The target is a STAS domain-containing protein from the Rhizobium/Agrobacterium group: MVPEILTLPSSLSIRGITAAHESLLDALKTNKAVTIDIPADAHADLSFIQLIEASRVYARTEGKYVTLMKPASQSVLDTLRRGGFLNDMDEASRLFWLHGKEIQ

The starting binder is an antibody Fv, numbered sequentially along each chain: VH: QVQLQQPGAELVKPGASVRLSCKASGYTSKNGSIYWVRQRPGQGLQSIGGIDLESSSTNFNERFKTKATLTVDKSSSIAYLQLNSLTSEDSAVYYCTRLLNVDGIKLLDYWGQGTLVTVSA VL: DIQMTQTTSSLSASLGDRVTISCRASQDIGFHINWYQQKPDGTVKLLIYYGVNFGSGVSSRFSGSGSGTDYSLTIKNLEQEDIATYFCQQFNELPLTFGGGTKLEIK

Predicted complex (target, then binder):
């Protein structure tokens, strides 16, 4: 088993989200493990965060692995903060999004 | 942030026992497993076993089942590794580390500085 | 127990070089592998987990790869701070087991 590395586009908001959703769904349906690589310059909004969180639920339900190759960039971290995701973050989410890094 | 504090060194005699401490701080709930690893001089890392700080459940490497005992003081968040019937072969650095086990991934993400145990007559 | 083997125990390279450290498992571990760095002072740090994911604060100069029984850690653009011993560790089965380590020296 080898994780499928899925590199996402830099536009991860309204216009880009459908393509990202389809790519991620296809990768998770055909692979037991998917590693998501978010470009450092990616523009992401709350819809992207919700897509990723839904993918984590799907993977958990199906006995699959989904990981983030790099810790959330500052842009993604800011979106997580604005959406309230950093409040009382559990350890699984802290590993997934922050790779164990403490929240500032 | 997670921090694991260990004493720097212990000097013990052959045949004695020693109890090594690992004080955990910065833990959030549900990630309270402390894992122990030893490193003999010039050698690699060898798993001893772990203990959950909340439940006190243990998991040992079978090779250490009679050599080692794991306990925890929940009120102080200190994990203990007791080593019995020490010989010179037990001289090593003993690390405590946090075992994170979530979503099918197991890793050791925070490490103490290690305690050097020297067994000498 | 799953045995992890790092056949290269010591490796010497120059600043700016690219080096690859190999690790072989005694059975297929399904990419259930982590990498650790032990500095000369004994401090240990998680570098890579689940084969490819970066540990907290780890430079993108490090990368993990491999499949089945054969895995590698690659370090690009070697820096003085990379002087350390590197260990692979499997988590496919208990007990967790480590490779023997590869000591990296800068010449």
């Amino acid at each position: 088993m080898v994780p499928e590395i899925l590199t996402l586009p830099s536009s991860l908001s309204i216009r880009g989200i459908t393509a990202a959703h389809e790519s991620l769904l296809d990768a998770l349906k055909t692979n037991k493990a998917v590693t998501i690589d978010i470009p450092a310059d990616a523009h992401a909004d709350l819809s992207f965060i919700q897509l990723i969180e839904a993918s984590r639920v799907y993977a958990r339900t199906e006995g699959k692995y989904v990981t983030l190759m790099k810790p959330a960039s500052q842009s993604v971290l800011d979106t997580l903060r604005r959406g309230g995701f950093l409040n009382d973050m559990d350890e699984a989410s802290r590993l997934f999004w922050l790779h164990g890094k403490e929240i500032q | 942030q997670v921090q694991l504090q260990q004493p720097g060194a212990e000097l013990v005699k052959p045949g004695a026992s020693v109890r090594l401490s690992c004080k955990a701080s910065g833990y959030t709930s549900k990630n309270g497993s402390i894992y122990w690893v030893r490193q003999r001089p010039g050698q690699g890392l060898q798993s001893i076993g772990g203990i959950d700080l909340e439940s006190s459940s243990t998991n040992f490497n079978e090779r250490f089942k009679t050599k080692a005992t794991l306990t925890v003081d929940k009120s102080s968040s200190i994990a203990y590794l007791q080593l019995n019937s020490l010989t010179s072969e037990d001289s090593a650095v003993y690390y405590c580390t946090r075992l994170l086990n979530v979503d099918g991934i197991k890793l050791l993400d925070y490490w103490g500085q290690g305690t050097l145990v020297t067994v000498s007559a | 127990d799953i045995q992890m083997t790092q056949t290269t125990s010591s490796l010497s390279a120059s600043l700016g070089d690219r080096v690859t450290i190999s690790c072989r498992a005694s059975q297929d571990i399904g990419f259930h592998i982590n990498w650790y760095q032990q500095k000369p002072d004994g401090t240990v740090k998680l570098l890579i987990y689940y084969g490819v994911n970066f540990g907290s604060g780890v430079s993108s100069r490090f990368s993990g790869s491999g499949s089945g029984t054969d895995y590698s850690l690659t370090i690009k653009n070697l820096e003085q701070e990379d002087i350390a011993t590197y260990f692979c560790q499997q988590f496919n089965e208990l007990p967790l087991t480590f490779g023997g380590g590869t000591k990296l020296e800068i010449k």

The site spans the target's helical residues R60, E91, A92, R94, L95 and F96, strand residues A33, T35 and Y65 to L68, and loops around P3, M69 and H99 to E102. All structures and binding changes described here are computational predictions, not observations.

The first candidate combines heavy-chain Y110->F with light-chain F31->L + F54->L. Y110 hydrogen-bonds to the target's G100 backbone, F31 rests on target P3, and F54 lies against target M69 and K70. With these substitutions, the binder is predicted to bind far more loosely. L31 keeps its contact, but F110 loses the hydrogen bond and L54 no longer packs against M69. Salt bridges to target E91 and R60 also vanish, so the damage may be distributed.

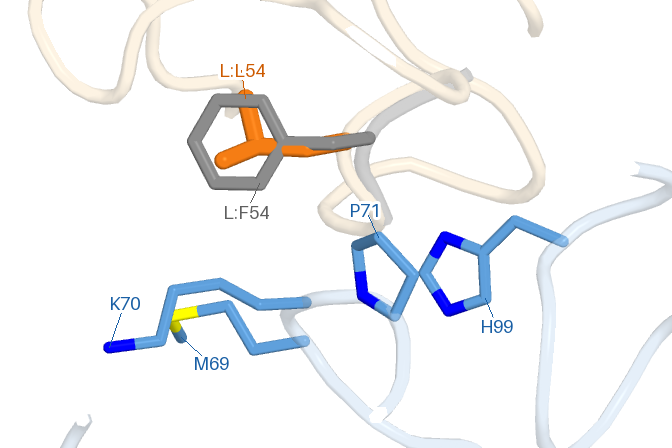
Light-chain F54->L beside target M69, K70 and H99, with the old side chain gray, the new one orange and target residues blue. Throughout, dashed lines are the polar contacts of just the one model drawn; the description keeps to bonds found in a majority of the models.

Heavy-chain N31->D + Y110->L with light-chain F31->M alters the contacts with target E91, G100 and P3, respectively. This candidate is predicted to perform far worse than the working design, still the starting antibody. M31 retains P3, but L110 makes no lasting contact, and D31 sits near target D90, where like charges probably repel.

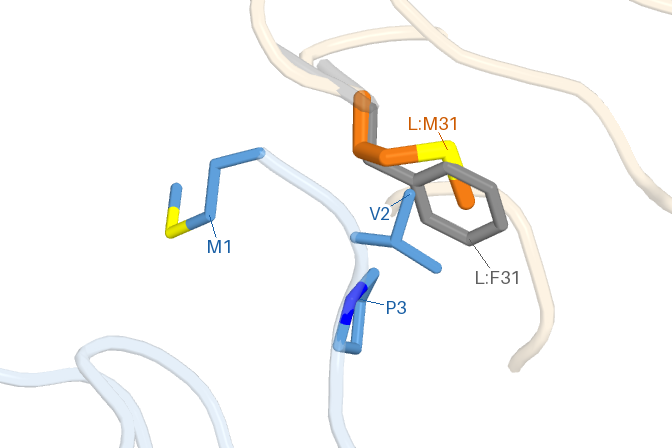
Light-chain F31->M beside target M1, V2 and P3.

Heavy-chain R98->V + L107->G + Y110->L replaces a salt bridge to target E91, packing against L95 and the hydrogen bond to G100. Computed affinity declines steeply. No reliable bound arrangement emerges, plausibly because charged, hydrophobic and polar anchors go together.

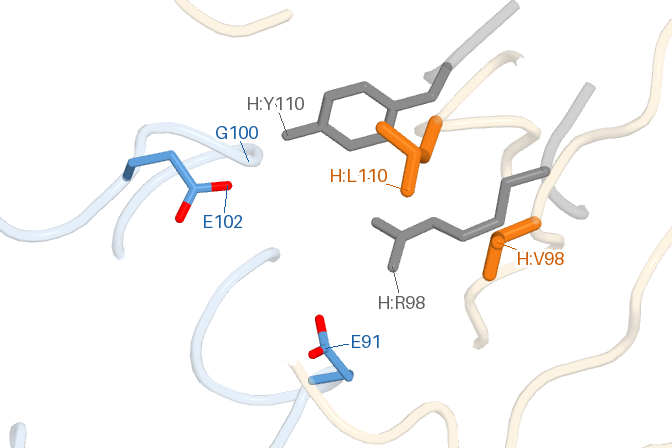
Heavy-chain Y110->L + R98->V near target E91, G100 and E102.

In light-chain Y49->S + Y50->A + S56->L, the old residues touch target L95 and H99, A33 and Y65, and K101, respectively. The set is predicted to be about binding-neutral and is not kept. Of the new residues, only A50 holds a contact, with Y65. The antibody shifts, bringing heavy-chain L100 against target E91 and the light-chain F31 backbone to target Y65, which may offset the losses.

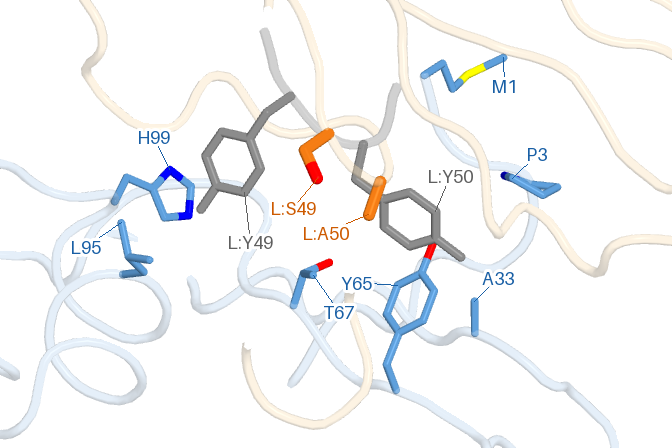
Light-chain Y50->A + Y49->S near target A33, Y65, L95 and H99.

Heavy-chain T28->M + N31->H + L107->I changes two CDR-H1 residues, which graze and press against target E91 respectively, and a CDR-H3 residue on L95. For predicted binding, the combination is beneficial, and it becomes the working design. H31 and I107 keep their predecessors' partners, while M28 has none. The gain may be indirect, since heavy-chain Y27 now engages target E91 and R94, and heavy-chain L100 meets E91.

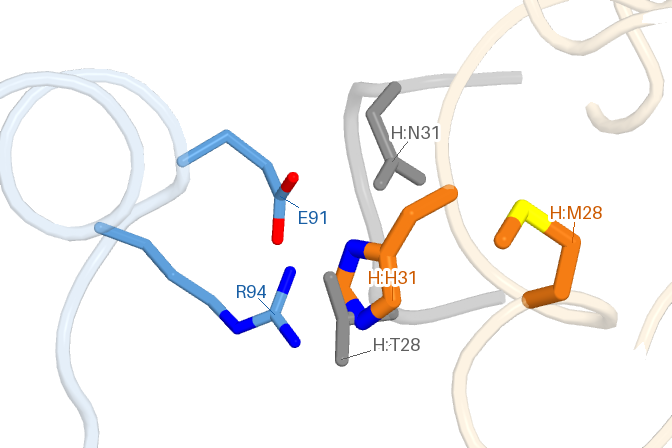
Heavy-chain N31->H + T28->M near target E91 and R94.

The next candidate joins heavy-chain I105->R to light-chain V52->L + N53->S, at residues touching target L95, T35 and T67, respectively. It is modelled as binding much more loosely. R105 hydrogen-bonds to the target's V66 backbone, and L52 and S53 move toward target H99. The antibody's repositioning costs the CDR-H1 contacts with E91 and R94, probably outweighing the new bond.

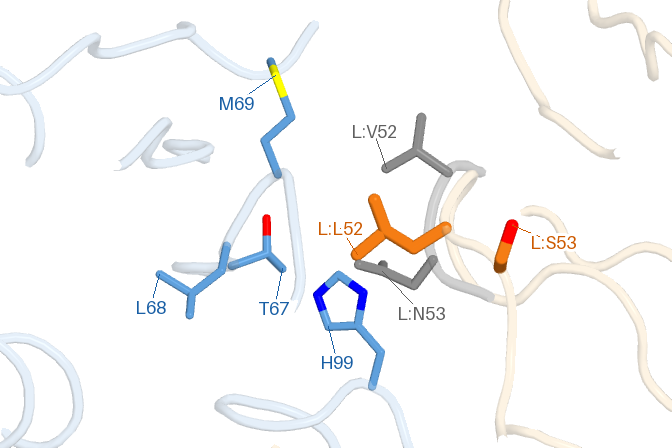
Light-chain N53->S + V52->L near target T67, M69 and H99, with the old binder laid onto the new pose.

Heavy-chain I107->G with light-chain G30->L + V52->L changes residues that cover target L95, brush M1 and meet T35, respectively. The candidate is expected to perform far worse than the working design. L30 still only brushes M1, and L52 adds target P3 and I5. Glycine, however, abandons L95, and several contacts with target E91 disappear, suggesting that position 107 helps brace CDR-H3.

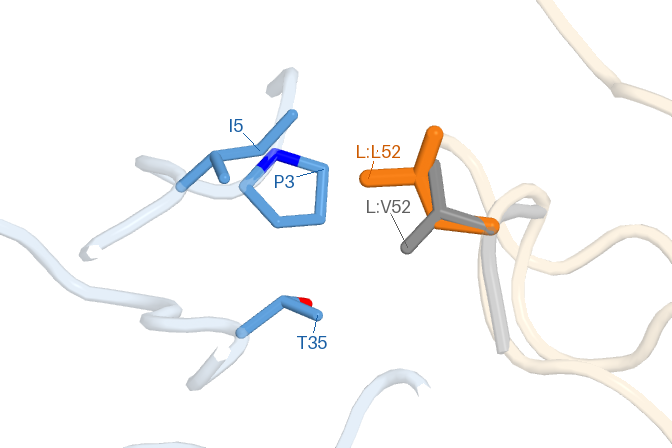
Light-chain V52->L beside target P3, I5 and T35.

Heavy-chain Y110->N with light-chain N53->S + S56->T revisits the hydrogen bonds to target G100 and T67, and a glancing contact with H99 and K101. In silico, affinity falls sharply. S53 keeps the T67 bond, and S53 and T56 gain bonds to the target backbone. N110 appears too short to reach G100, and heavy-chain L100 and V102 leave target E91, which may explain the fall.

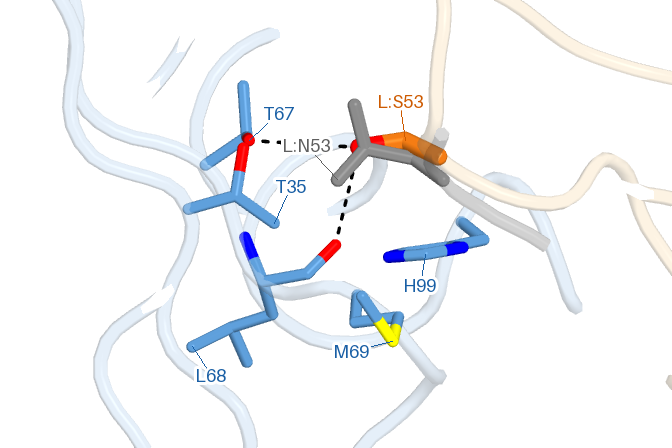
Light-chain N53->S near target T67, L68 and M69.

Heavy-chain V102->L alone enlarges a CDR-H3 residue nestled against target E91, A92 and L95. It is a large predicted loss for binding. Leucine reaches target F96 but leaves E91, while heavy-chain Y27 loses its bond to E91 and heavy-chain L100 leaves L95. The added hydrophobic bulk seems to unsettle its neighbours.

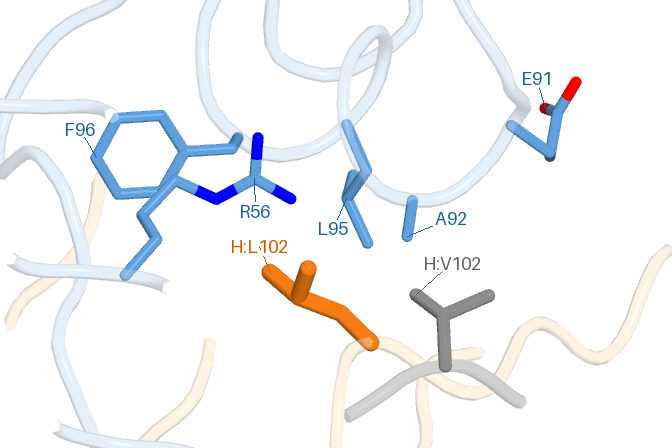
Heavy-chain V102->L among target E91, A92, L95 and F96.

Heavy-chain I107->L restores the original residue against target L95, alongside light-chain Y49->L + F54->H, whose old rings lie on target L95 and H99, and on M69 and K70. For binding, the set is predicted to be harmful. L107 keeps its contact, but L49 loses the hydrogen bond to H99, and H54 retains only backbone bonds. Reduced aromatic packing is a plausible cause.

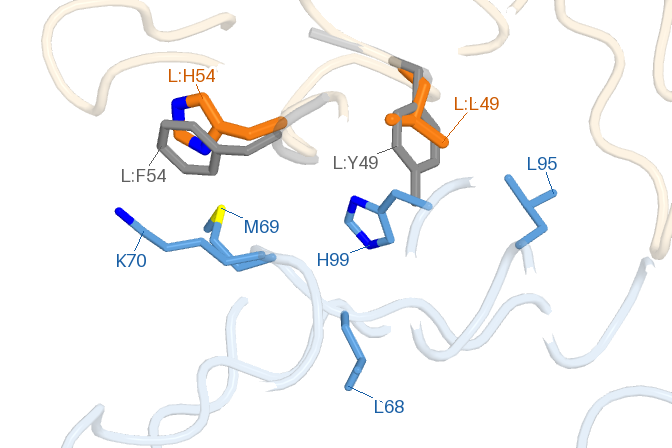
Light-chain F54->H + Y49->L near target M69, K70, L95 and H99.

Heavy-chain I105->V with light-chain H32->L + N53->Y alters packing against target L95 and hydrogen bonds to Y65 and T67. The resulting binder is predicted to hold the target far more loosely. Its placement is too uncertain to assign contacts, although leucine cannot supply histidine's hydrogen bond and tyrosine might crowd the strand.

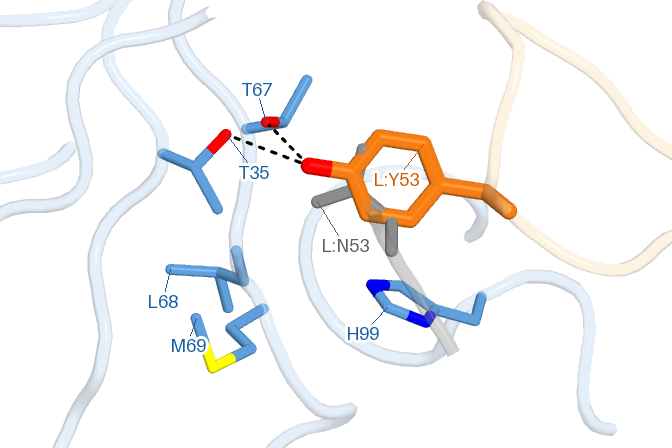
Light-chain N53->Y near target T35, T67 and M69.

Heavy-chain R98->F with light-chain F31->I + F54->L replaces the salt-bridge partner of target E91 and the rings on P3 and on M69 and K70. Its computed performance is far below the working design's. No dependable complex is obtained, as in the earlier candidate lacking R98, which hints that the charge matters without isolating it.

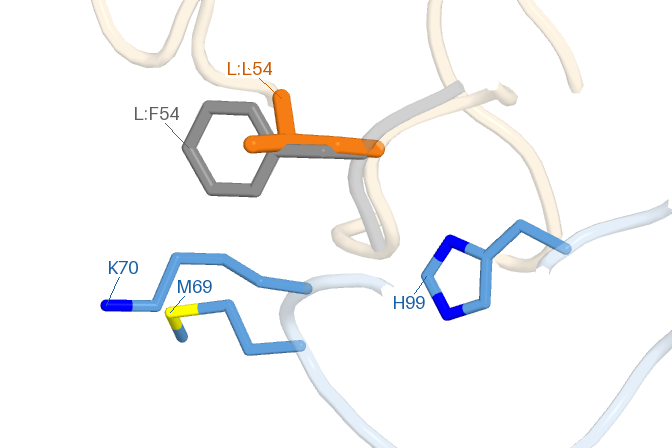
Light-chain F54->L near target M69, K70 and H99.

Heavy-chain N101->S changes a CDR-H3 residue with no persistent target contact. Predicted affinity improves, and the substitution enters the working design. Serine makes no lasting contact either, so contacts do not explain the gain; an effect on loop conformation is possible.

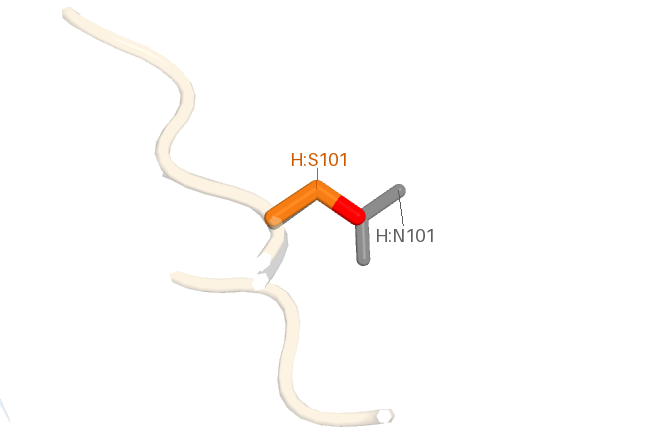
Heavy-chain N101->S, with no target residue close enough to be drawn.

In heavy-chain L100->T + G104->M with light-chain H32->Y, the old residues lie against target E91 and L95, skim Y65, and hydrogen-bond to Y65, respectively. The set is roughly binding-neutral in the model and is not retained. T100 and Y32 make only faint contacts, and heavy-chain D103 loses its salt bridges to target R56 and R60. Packing of M104 against Y65 and new light-chain bonds to target M1 may compensate.

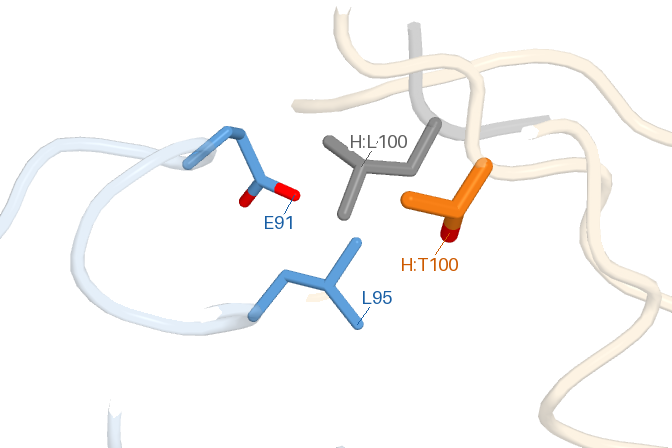
Heavy-chain L100->T beside target E91 and L95.

Heavy-chain V102->W puts a large ring where valine meets target E91, A92 and L95. For predicted binding, this is severely harmful. No credible bound structure results, suggesting that the space cannot accommodate an indole.

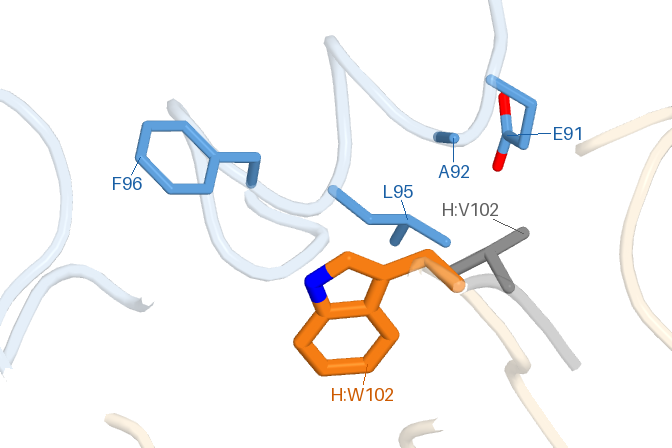
Heavy-chain V102->W near target E91, A92, L95 and F96.

Heavy-chain H31->S + V102->Q with light-chain G30->D changes that same valine and residues that only skim target E91 and M1. With these substitutions, the binder is predicted to bind more tightly, and they are carried forward. S31 settles against E91, and D30 bonds to the M1 backbone and forms a salt bridge with target K32. Q102 reaches target F96, as leucine did, but also hydrogen-bonds to the V66 backbone, so a polar tip may make a longer side chain acceptable here. Heavy-chain S29 bonds to target R94 and E102 as heavy-chain Y27 withdraws. No single substitution can be credited.

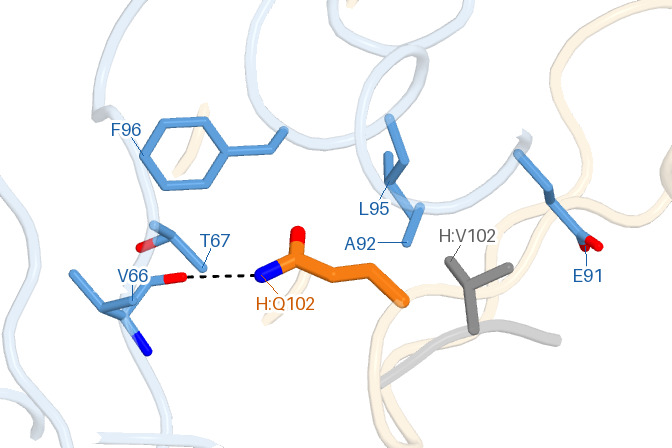
Heavy-chain V102->Q among target V66, A92, L95 and F96.

This is the best design overall, with a confidently modelled interface and far better predicted binding than the start. It carries heavy-chain T28->M + N31->S + N101->S + V102->Q + L107->I and light-chain G30->D.

Its sequence is: VH: QVQLQQPGAELVKPGASVRLSCKASGYMSKSGSIYWVRQRPGQGLQSIGGIDLESSSTNFNERFKTKATLTVDKSSSIAYLQLNSLTSEDSAVYYCTRLLSQDGIKILDYWGQGTLVTVSA VL: DIQMTQTTSSLSASLGDRVTISCRASQDIDFHINWYQQKPDGTVKLLIYYGVNFGSGVSSRFSGSGSGTDYSLTIKNLEQEDIATYFCQQFNELPLTFGGGTKLEIK

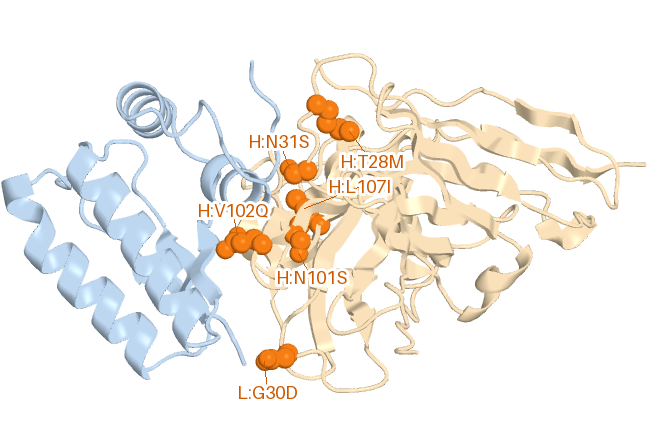
The whole final complex, with the target pale blue, the binder pale orange and side chains that differ from the start as orange spheres.

The predictions favor hydrophobic cover for target L95, supplied by heavy-chain L100 and I107 and light-chain Y49, with polar partners around it. On the heavy chain, they favor serine at 101 and either valine or, in the best combination, glutamine at 102. The best design also pairs heavy-chain R98 with target E102 (earlier with E91), heavy-chain D103 with target R60 and light-chain D30 with target K32. Heavy-chain Y110 reaches the target's G100 to E102 loop, while light-chain F31, N53 and F54 suit target P3, T67 and M69. Light-chain Y49, Y50 and H32 appear replaceable when other contacts compensate.

The clearest things to avoid, each tested alone, are leucine and tryptophan at heavy-chain 102. Evidence from combined substitutions also argues against replacing heavy-chain R98 or Y110, placing glycine at heavy-chain 107 or an acid at heavy-chain 31, and altering light-chain F31 or V52 to F54.